# Reshaping a minibinder against CobE

The target was CobE, a cobalamin biosynthesis protein from Pseudomonas, and the binder was a helical miniprotein of 71 residues.

Target sequence: MTPPPTPQTLVAGLGCRRGCSAEELLTLMNESLNHAGIALSAIRALASIDSKRDEPGLIQLAQQLKLPFEVFSAQQLAVFAPRLSHQSPVSYAHTGCFGVAESAALALCERVTGQRATLRVTRQTSDNATFALATGL

Starting binder: SEKLKKRADELFEKYKNLFEDFKFGREDVDEIEKNPEKFIKLIKLKKYYKDKDKEKYELLEDFIEYILPPY

Backbone model:
Amino acid sequence: MTPPPTPQTLVAGLGCRRGCSAEELLTLMNESLNHAGIALSAIRALASIDSKRDEPGLIQLAQQLKLPFEVFSAQQLAVFAPRLSHQSPVSYAHTGCFGVAESAALALCERVTGQRATLRVTRQTSDNATFALATGL
Amino acid sequence: SEKLKKRADELFEKYKNLFEDFKFGREDVDEIEKNPEKFIKLIKLKKYYKDKDKEKYELLEDFIEYILPPY
């Protein structure tokens, strides 16, 4: 029996200020993916930090895209610090992890694939949001 | 945006009125990424007031969220 093909898994990590709209989040995500040549339909899941569990814009975005939205504790995300494109002391002081979008993308990608993840798109920003994309090896 | 500038002006004025011993102005916001130490002190100040002064804590929560680059 031939093993099934293993499509590359793409997971988005998102961070935002309180009250960021789903429209801004989607705009940032589309712009980042278009620049990278990646279809929005290729994204398997959305991730963030657990303080954003009830953030309305993120919940609305996940509902619009029909994607799972998962959150991680600061401690779960902090272990990814050596693998981030930039370790922000400001982010750490405020959240307990060195970069929410990148860390959450890596964390969820590794959870769903069981494989070491890498950053396919490093941290992108808008006025009120951050985006990153992780892929499984 | 102009709405964010007006909100920020209000928050800086409230901050100035409530916190005389630790100045934090617009020039400090522009330097957060380069010189994070003053911003980190602001976060510690918020944590200090969490159980001590509701008005100061709530202002610091709003102030920090407004000035922090997106995360």
């Amino acid at each position: 029996m031939t093993p099934p093909p293993t499509p590359q898994t793409l997971v988005a990590g998102l961070g935002c200020r309180r009250g960021c709209s789903a429209e801004e989040l989607l705009t940032l995500m589309n712009e980042s993916l278009n620049h990278a040549g990646i279809a929005l339909s290729a994204i398997r899941a959305l991730a963030s930090i657990d303080s954003k569990r009830d953030e309305p814009g993120l919940i609305q975005l996940a509902q619009q895209l029909k994607l799972p939205f998962e959150v991680f504790s600061a401690q779960q995300l902090a272990v990814f610090a050596p693998r981030l494109s930039h370790q922000s002391p400001v982010s750490y002081a405020h959240t307990g992890c060195f970069g929410v979008a990148e860390s959450a993308a890596l964390a969820l990608c590794e959870r769903v694939t069981g494989q070491r993840a890498t950053l396919r798109v490093t941290r992108q920003t808008s006025d009120n949001a951050t985006f990153a994309l992780a892929t499984g090896l | 945006s102009e709405k964010l500038k007006k909100r920020a002006d209000e928050l800086f004025e409230k901050y100035k009125n409530l916190f005389e011993d630790f100045k934090f102005g617009r020039e400090d916001v522009d330097e957060i990424e380069k010189n994070p130490e003053k911003f980190i002190k602001l976060i510690k100040l918020k944590k200090y007031y969490k159980d001590k002064d509701k008005e100061k804590y709530e202002l610091l929560e709003d102030f920090i969220e407004y000035i922090l680059p997106p995360y």

Computation, not experiment, underlies every structure and every effect on binding described here.

The site on CobE combined a helix carrying P89, V90, A93 and H94, a positively charged loop with R17 and R18, and a stretch from R123 to T130. The binder laid hydrophobic residues of its third helix against the target helix and turned acidic residues of its fourth toward target R18. Its tail, L68 to Y71, reached all three areas.

Each variant was built on the best design so far, the incumbent, and compared with it.

## 1. K46M and D62N

Binder K46 grazed target H94, while binder D62 formed a salt bridge with target R18. The predicted call for replacing both was no real change in binding, so the starting design stayed.

M46 found no lasting contact and neutral N62 only brushed R18, while binder I40 and K47 gained contacts on the target helix. Either the salt bridge was worth little or those gains offset its loss.

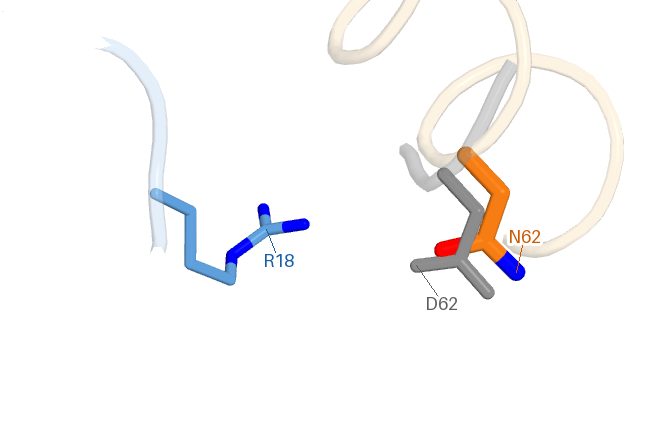
D62N beside target R18, with the old side chain in gray, the new one in orange and the target in blue. Each close-up shows one of several predicted models, with close polar atoms joined by dashes; the description keeps to bonds found in a majority of the models.

## 2. E65L, L68M and P69G

Binder E65 lay against target R18 and hydrogen-bonded to its backbone. Binder L68 rested on target H94 and bonded through its backbone to target R17, which binder P69 skimmed. Together, these replacements greatly weakened predicted binding and were dropped.

The variant had no reliable modelled position on CobE. Removing an acid near the arginines and loosening the tail with glycine are both plausible causes.

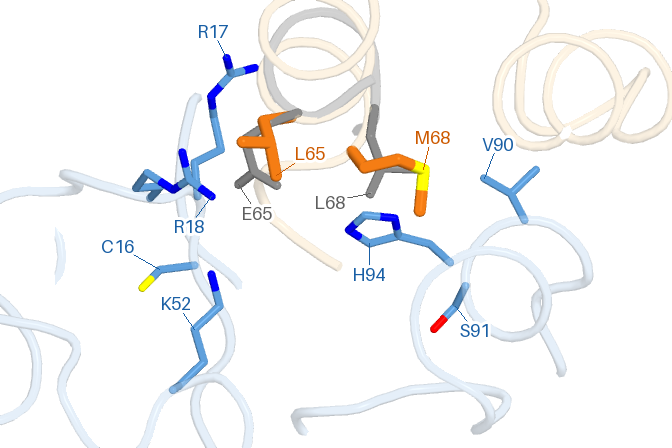
E65L and L68M with target residues including R17, R18 and H94.

## 3. K46L, I67Q and P69T

All three binder residues made only glancing contact, K46 with target H94, and I67 and P69 with target R17. The sequence containing these replacements was predicted to bind far more loosely, and the incumbent stood.

No dependable complex emerged, and such light contacts hardly explain the loss. I67 and P69 may have shaped the tail, though neither was tested alone.

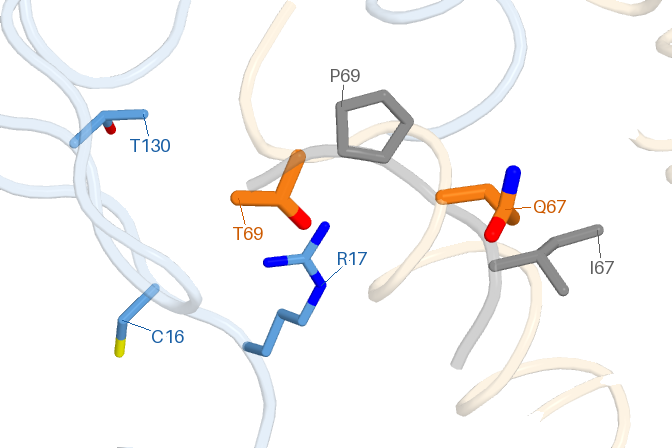
P69T and I67Q with target C16, R17 and T130.

## 4. E10D, I43K and P70A

Binder E10 had no stable contact, whereas I43 sat against target A93 and H94. Binder P70 lay along target N128, A129 and T130, with a backbone hydrogen bond to target R123. Relative to the incumbent, computed binding deteriorated, and the variant was discarded.

Its placement was uncertain. A charged lysine would probably be costly to bury against the target helix, but the three effects could not be separated here.

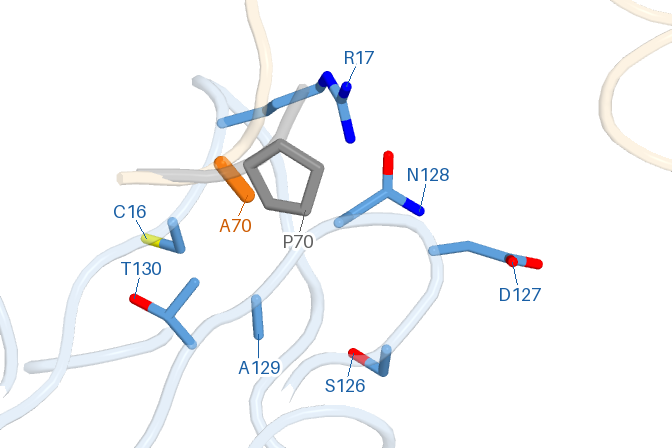
P70A with target residues including N128, A129 and T130.

## 5. F39Y and P70R

Binder F39 leaned on target V90, and binder P70 lined target N128 to T130. The predicted call was reduced binding, so neither replacement was kept.

Without a trustworthy pose, the cause remained open. Tyrosine added a hydroxyl beside a hydrophobic contact, and arginine brought length and positive charge near target R123; either could have hurt.

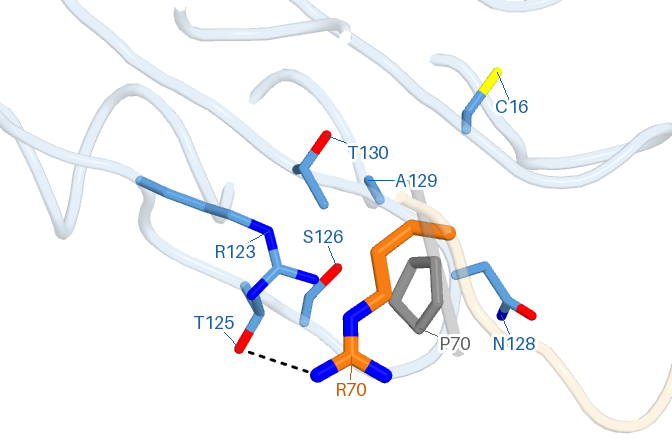
P70R with target residues including R123, N128 and T130.

## 6. I40Y and Y71Q

Binder I40 touched target A93. Binder Y71 nestled among target K52, H94, T95 and V100, hydrogen-bonding to K52 and, through its backbone, to target T130. These replacements left modelled binding about as it was and were not adopted.

Y40 covered target V90 and A93. Q71 touched target S91 and T95, hydrogen-bonded to S91 and kept the T130 bond. The terminal ring therefore seemed dispensable, at least alongside Y40.

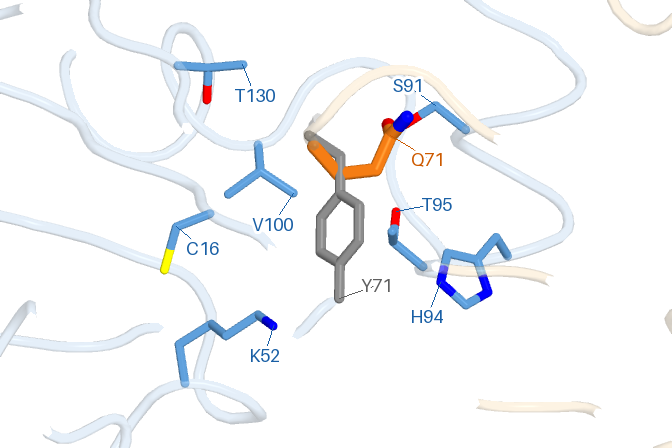
Y71Q with target residues including K52, S91, T95 and T130.

## 7. L68Q

Binder L68 met target H94 with its side chain and target R17 with its backbone. The sequence containing L68Q was expected to bind more loosely and was set aside.

No convincing complex was found, but this loss belonged to a single replacement. Glutamine can offer the same backbone bond, so leucine's hydrophobic side chain was probably what mattered.

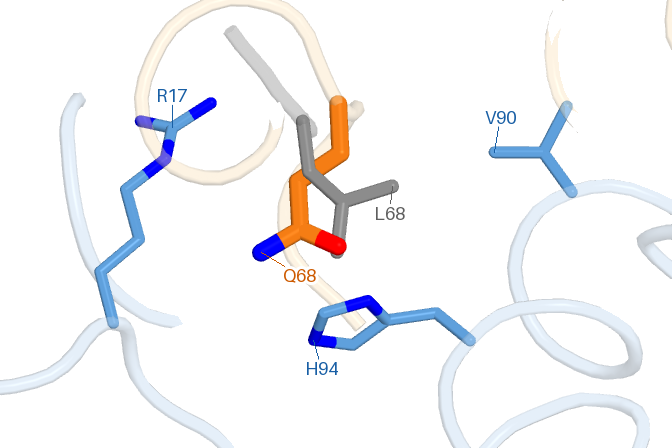
L68Q with target R17, V90 and H94.

## 8. E33F, E65R and L68W

Binder E33 skimmed target H86 and S88, E65 engaged target R18, and L68 bridged target R17 and H94. Against the incumbent, predicted binding deteriorated sharply, and nothing was carried forward.

The binding arrangement was unresolved. Arginine at 65 may have repelled target R18, and tryptophan may have been too bulky for leucine's place.

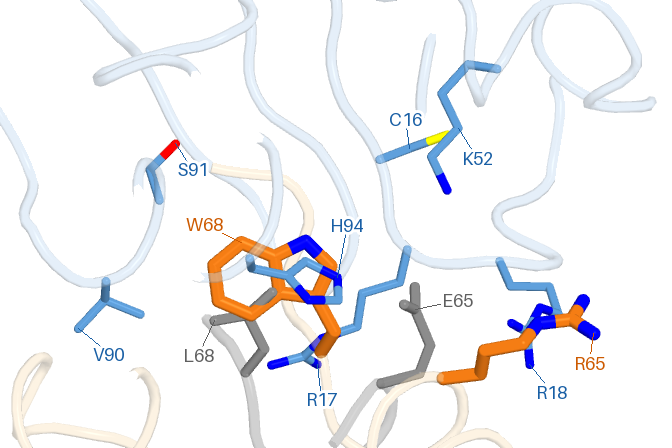
L68W and E65R, overlaid on the incumbent's pose, with target residues including R17, R18 and H94.

## 9. F39L and E61N

Binder F39 pressed on target V90, and binder E61 only brushed target R18. The computed verdict was essentially unchanged binding, leaving the incumbent in place.

L39 still met V90 and N61 still brushed R18, suggesting that a nonaromatic hydrophobe sufficed at 39. Binder E65 lost its hydrogen bond to the R18 backbone without evident net cost.

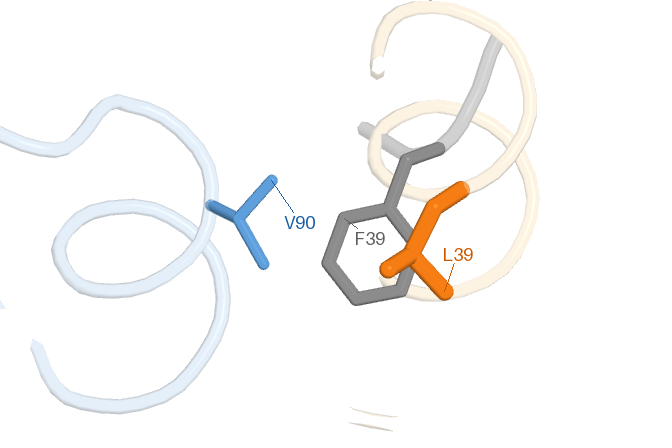
F39L beside target V90.

## 10. E65D and P69R

Binder E65 lay along target R18, with binder P69 at the edge of target R17. This pair of replacements severely weakened predicted binding and was rejected.

The variant could not be placed with confidence. Aspartate kept the negative charge, so its shorter reach or the replacement of proline by a positive residue near R17 seemed likelier causes.

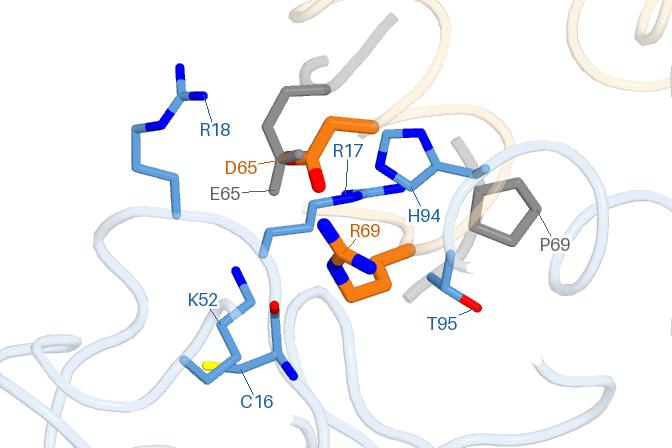
E65D and P69R, overlaid on the incumbent's pose, with target residues including R17 and R18.

## 11. L4Y

L4, in the binder's first helix, had no regular partner on CobE. The sequence containing L4Y was predicted to bind about as tightly as the incumbent and was not retained.

Y4 reached target R17 and binder F39 picked up target H94, but binder I40 left target A93. These changes may have cancelled out.

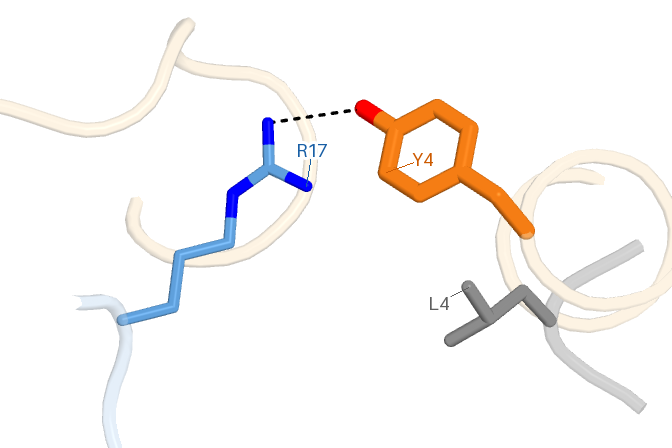
L4Y beside target R17.

## 12. D21E, I32V and P36S

Binder D21 made no lasting contact, while in the third helix I32 touched target V90 and P36 touched target P89. Relative to the starting design, predicted binding improved, and this variant became the incumbent.

E21 stayed out of the interface, V32 kept the V90 contact and S36 merely grazed V90. Binder I40 gained packing against P89 and V90, although binder R7 came near the like-charged target R17. Removing a proline from the helix may have let it settle better, but P36S was not isolated.

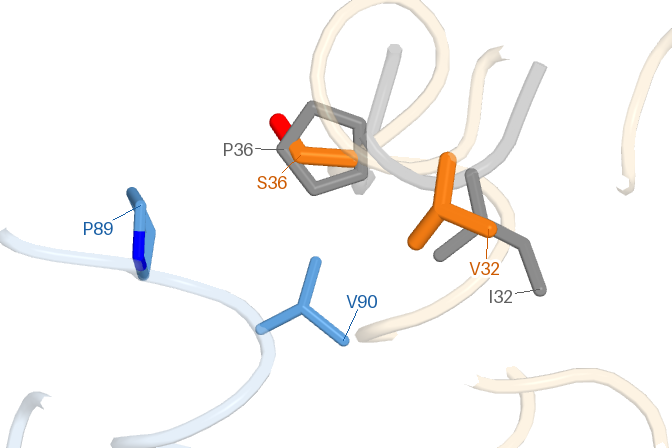
P36S and I32V with target P89 and V90.

## 13. G25Y

G25 sat in a binder loop with no steady hold on the target. Tyrosine there strengthened modelled binding and was carried forward.

Y25 had no persistent contact either, yet binder P70 gained target C16, and binder Y71 formed a backbone-to-backbone hydrogen bond with target A101. The benefit was presumably indirect, perhaps from restricting a flexible loop.

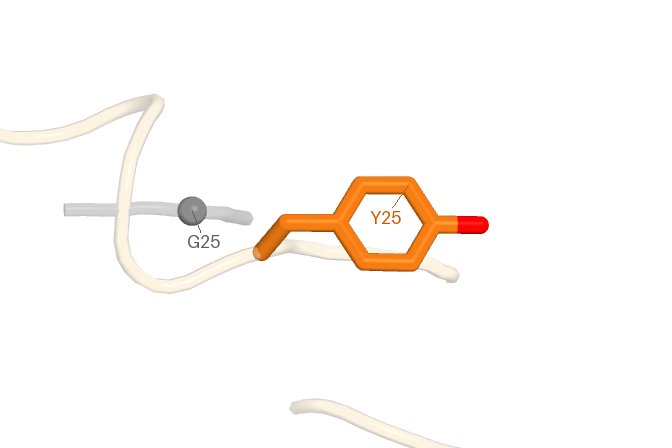
G25Y, with no target residue near enough to be drawn.

## 14. P70A

In the incumbent, binder P70 fitted against target C16, N128, A129 and T130. The predicted call for alanine was no appreciable effect on binding, so proline stayed.

A70 kept all of that packing except T130 and made a backbone hydrogen bond to target R123. A small side chain apparently sufficed, which pointed toward I43K in variant 4, although the background had since changed.

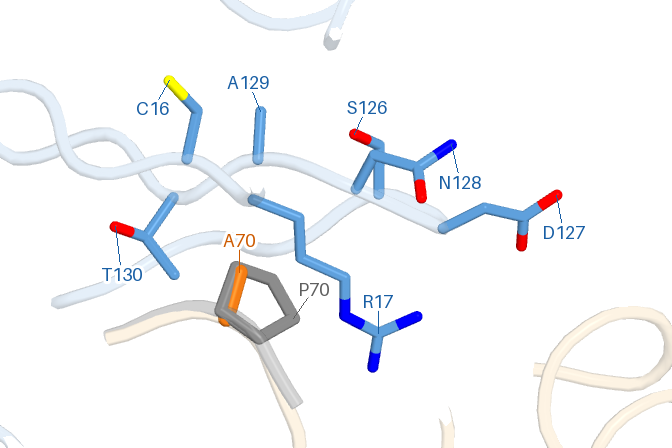
P70A with target residues including C16, N128, A129 and T130.

## 15. L59P and I64V

In the binder's fourth helix, L59 had no consistent target contact and I64 just reached target H94. The sequence containing both replacements was predicted to bind far more tightly and took over as incumbent.

P59 remained off the interface and V64 still grazed H94. Binder S1 gained a hydrogen bond to target D127, while binder V32 and E33 lost packing on target V90, and E65 lost its bond to target R18. These contacts do not explain so large a gain. Proline usually disrupts helices and might have reshaped this one, but neither replacement was tried alone.

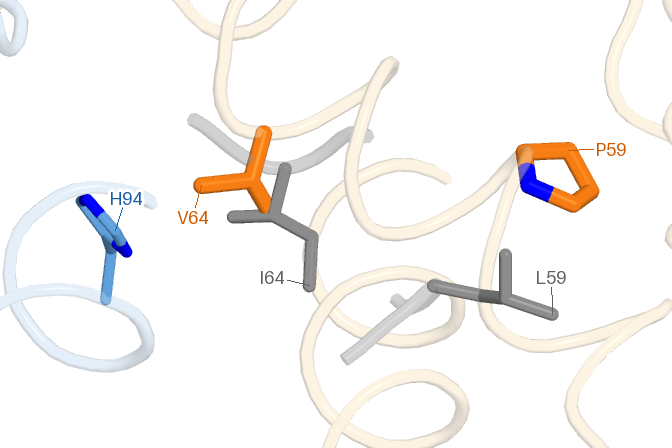
I64V and L59P with target H94.

## 16. K3N

Binder K3 lightly touched target D127. With asparagine in its place, computed binding persisted about unchanged, and the incumbent was kept.

N3 touched D127 just as lightly, and binder L4 lost its packing there. The lysine's charge probably contributed little despite the nearby acid.

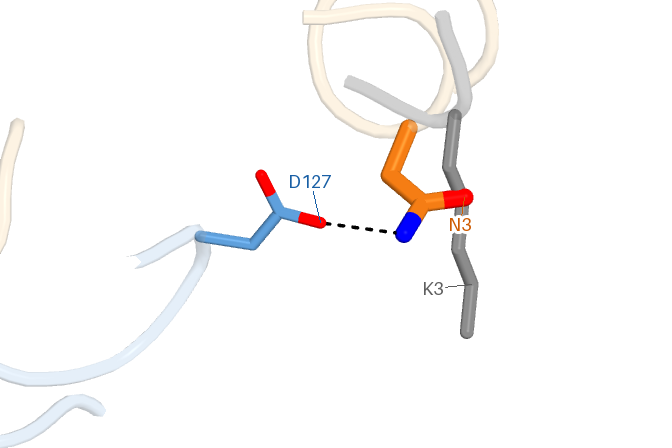
K3N beside target D127.

## What CobE wants from a binder

The best design was variant 15, which carried D21E, G25Y, I32V, P36S, L59P and I64V. It was predicted to bind far better than the start, with a confidently modelled interface.

Final binder: SEKLKKRADELFEKYKNLFEEFKFYREDVDEVEKNSEKFIKLIKLKKYYKDKDKEKYEPLEDFVEYILPPY

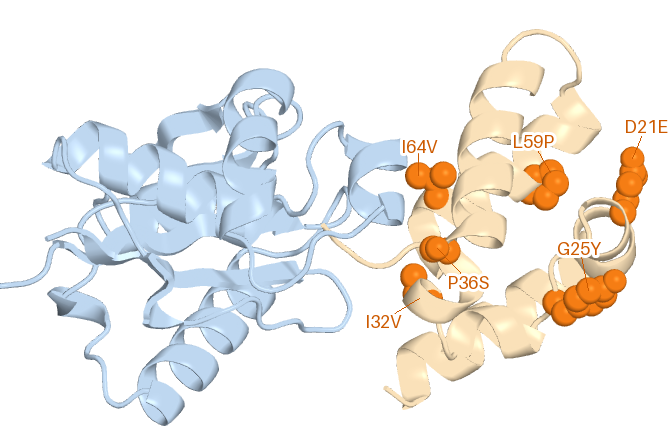
The final complex, with CobE in pale blue, the binder in pale orange and side chains that differ from the start as orange spheres.

The predictions favored a hydrophobic face at binder positions 39, 40 and 43, covering target P89, V90, A93 and H94. Variants with leucine at 39 or tyrosine at 40 held level, while those with tyrosine at 39 or lysine at 43 fell back, always alongside other replacements. Polar contacts completed this surface, with binder E33 hydrogen-bonding to target H86 and binder K47 to the backbone of target A93. Elsewhere, binder S1 bonded to target D127.

In the tail, the predictions favored backbone hydrogen bonds to target R17, R123 and T130, with leucine at binder position 68 and a compact proline or alanine at 70. Position 71 appeared to accept tyrosine or glutamine.

The clearest single replacement to avoid was L68Q. Every variant that changed binder E65 or P69 also fared far worse, so both seem worth keeping, though neither was changed alone. All the predicted gains came from replacements that added no firm contact of their own, suggesting that the scaffold positioning the interface deserves as much attention as the interface itself.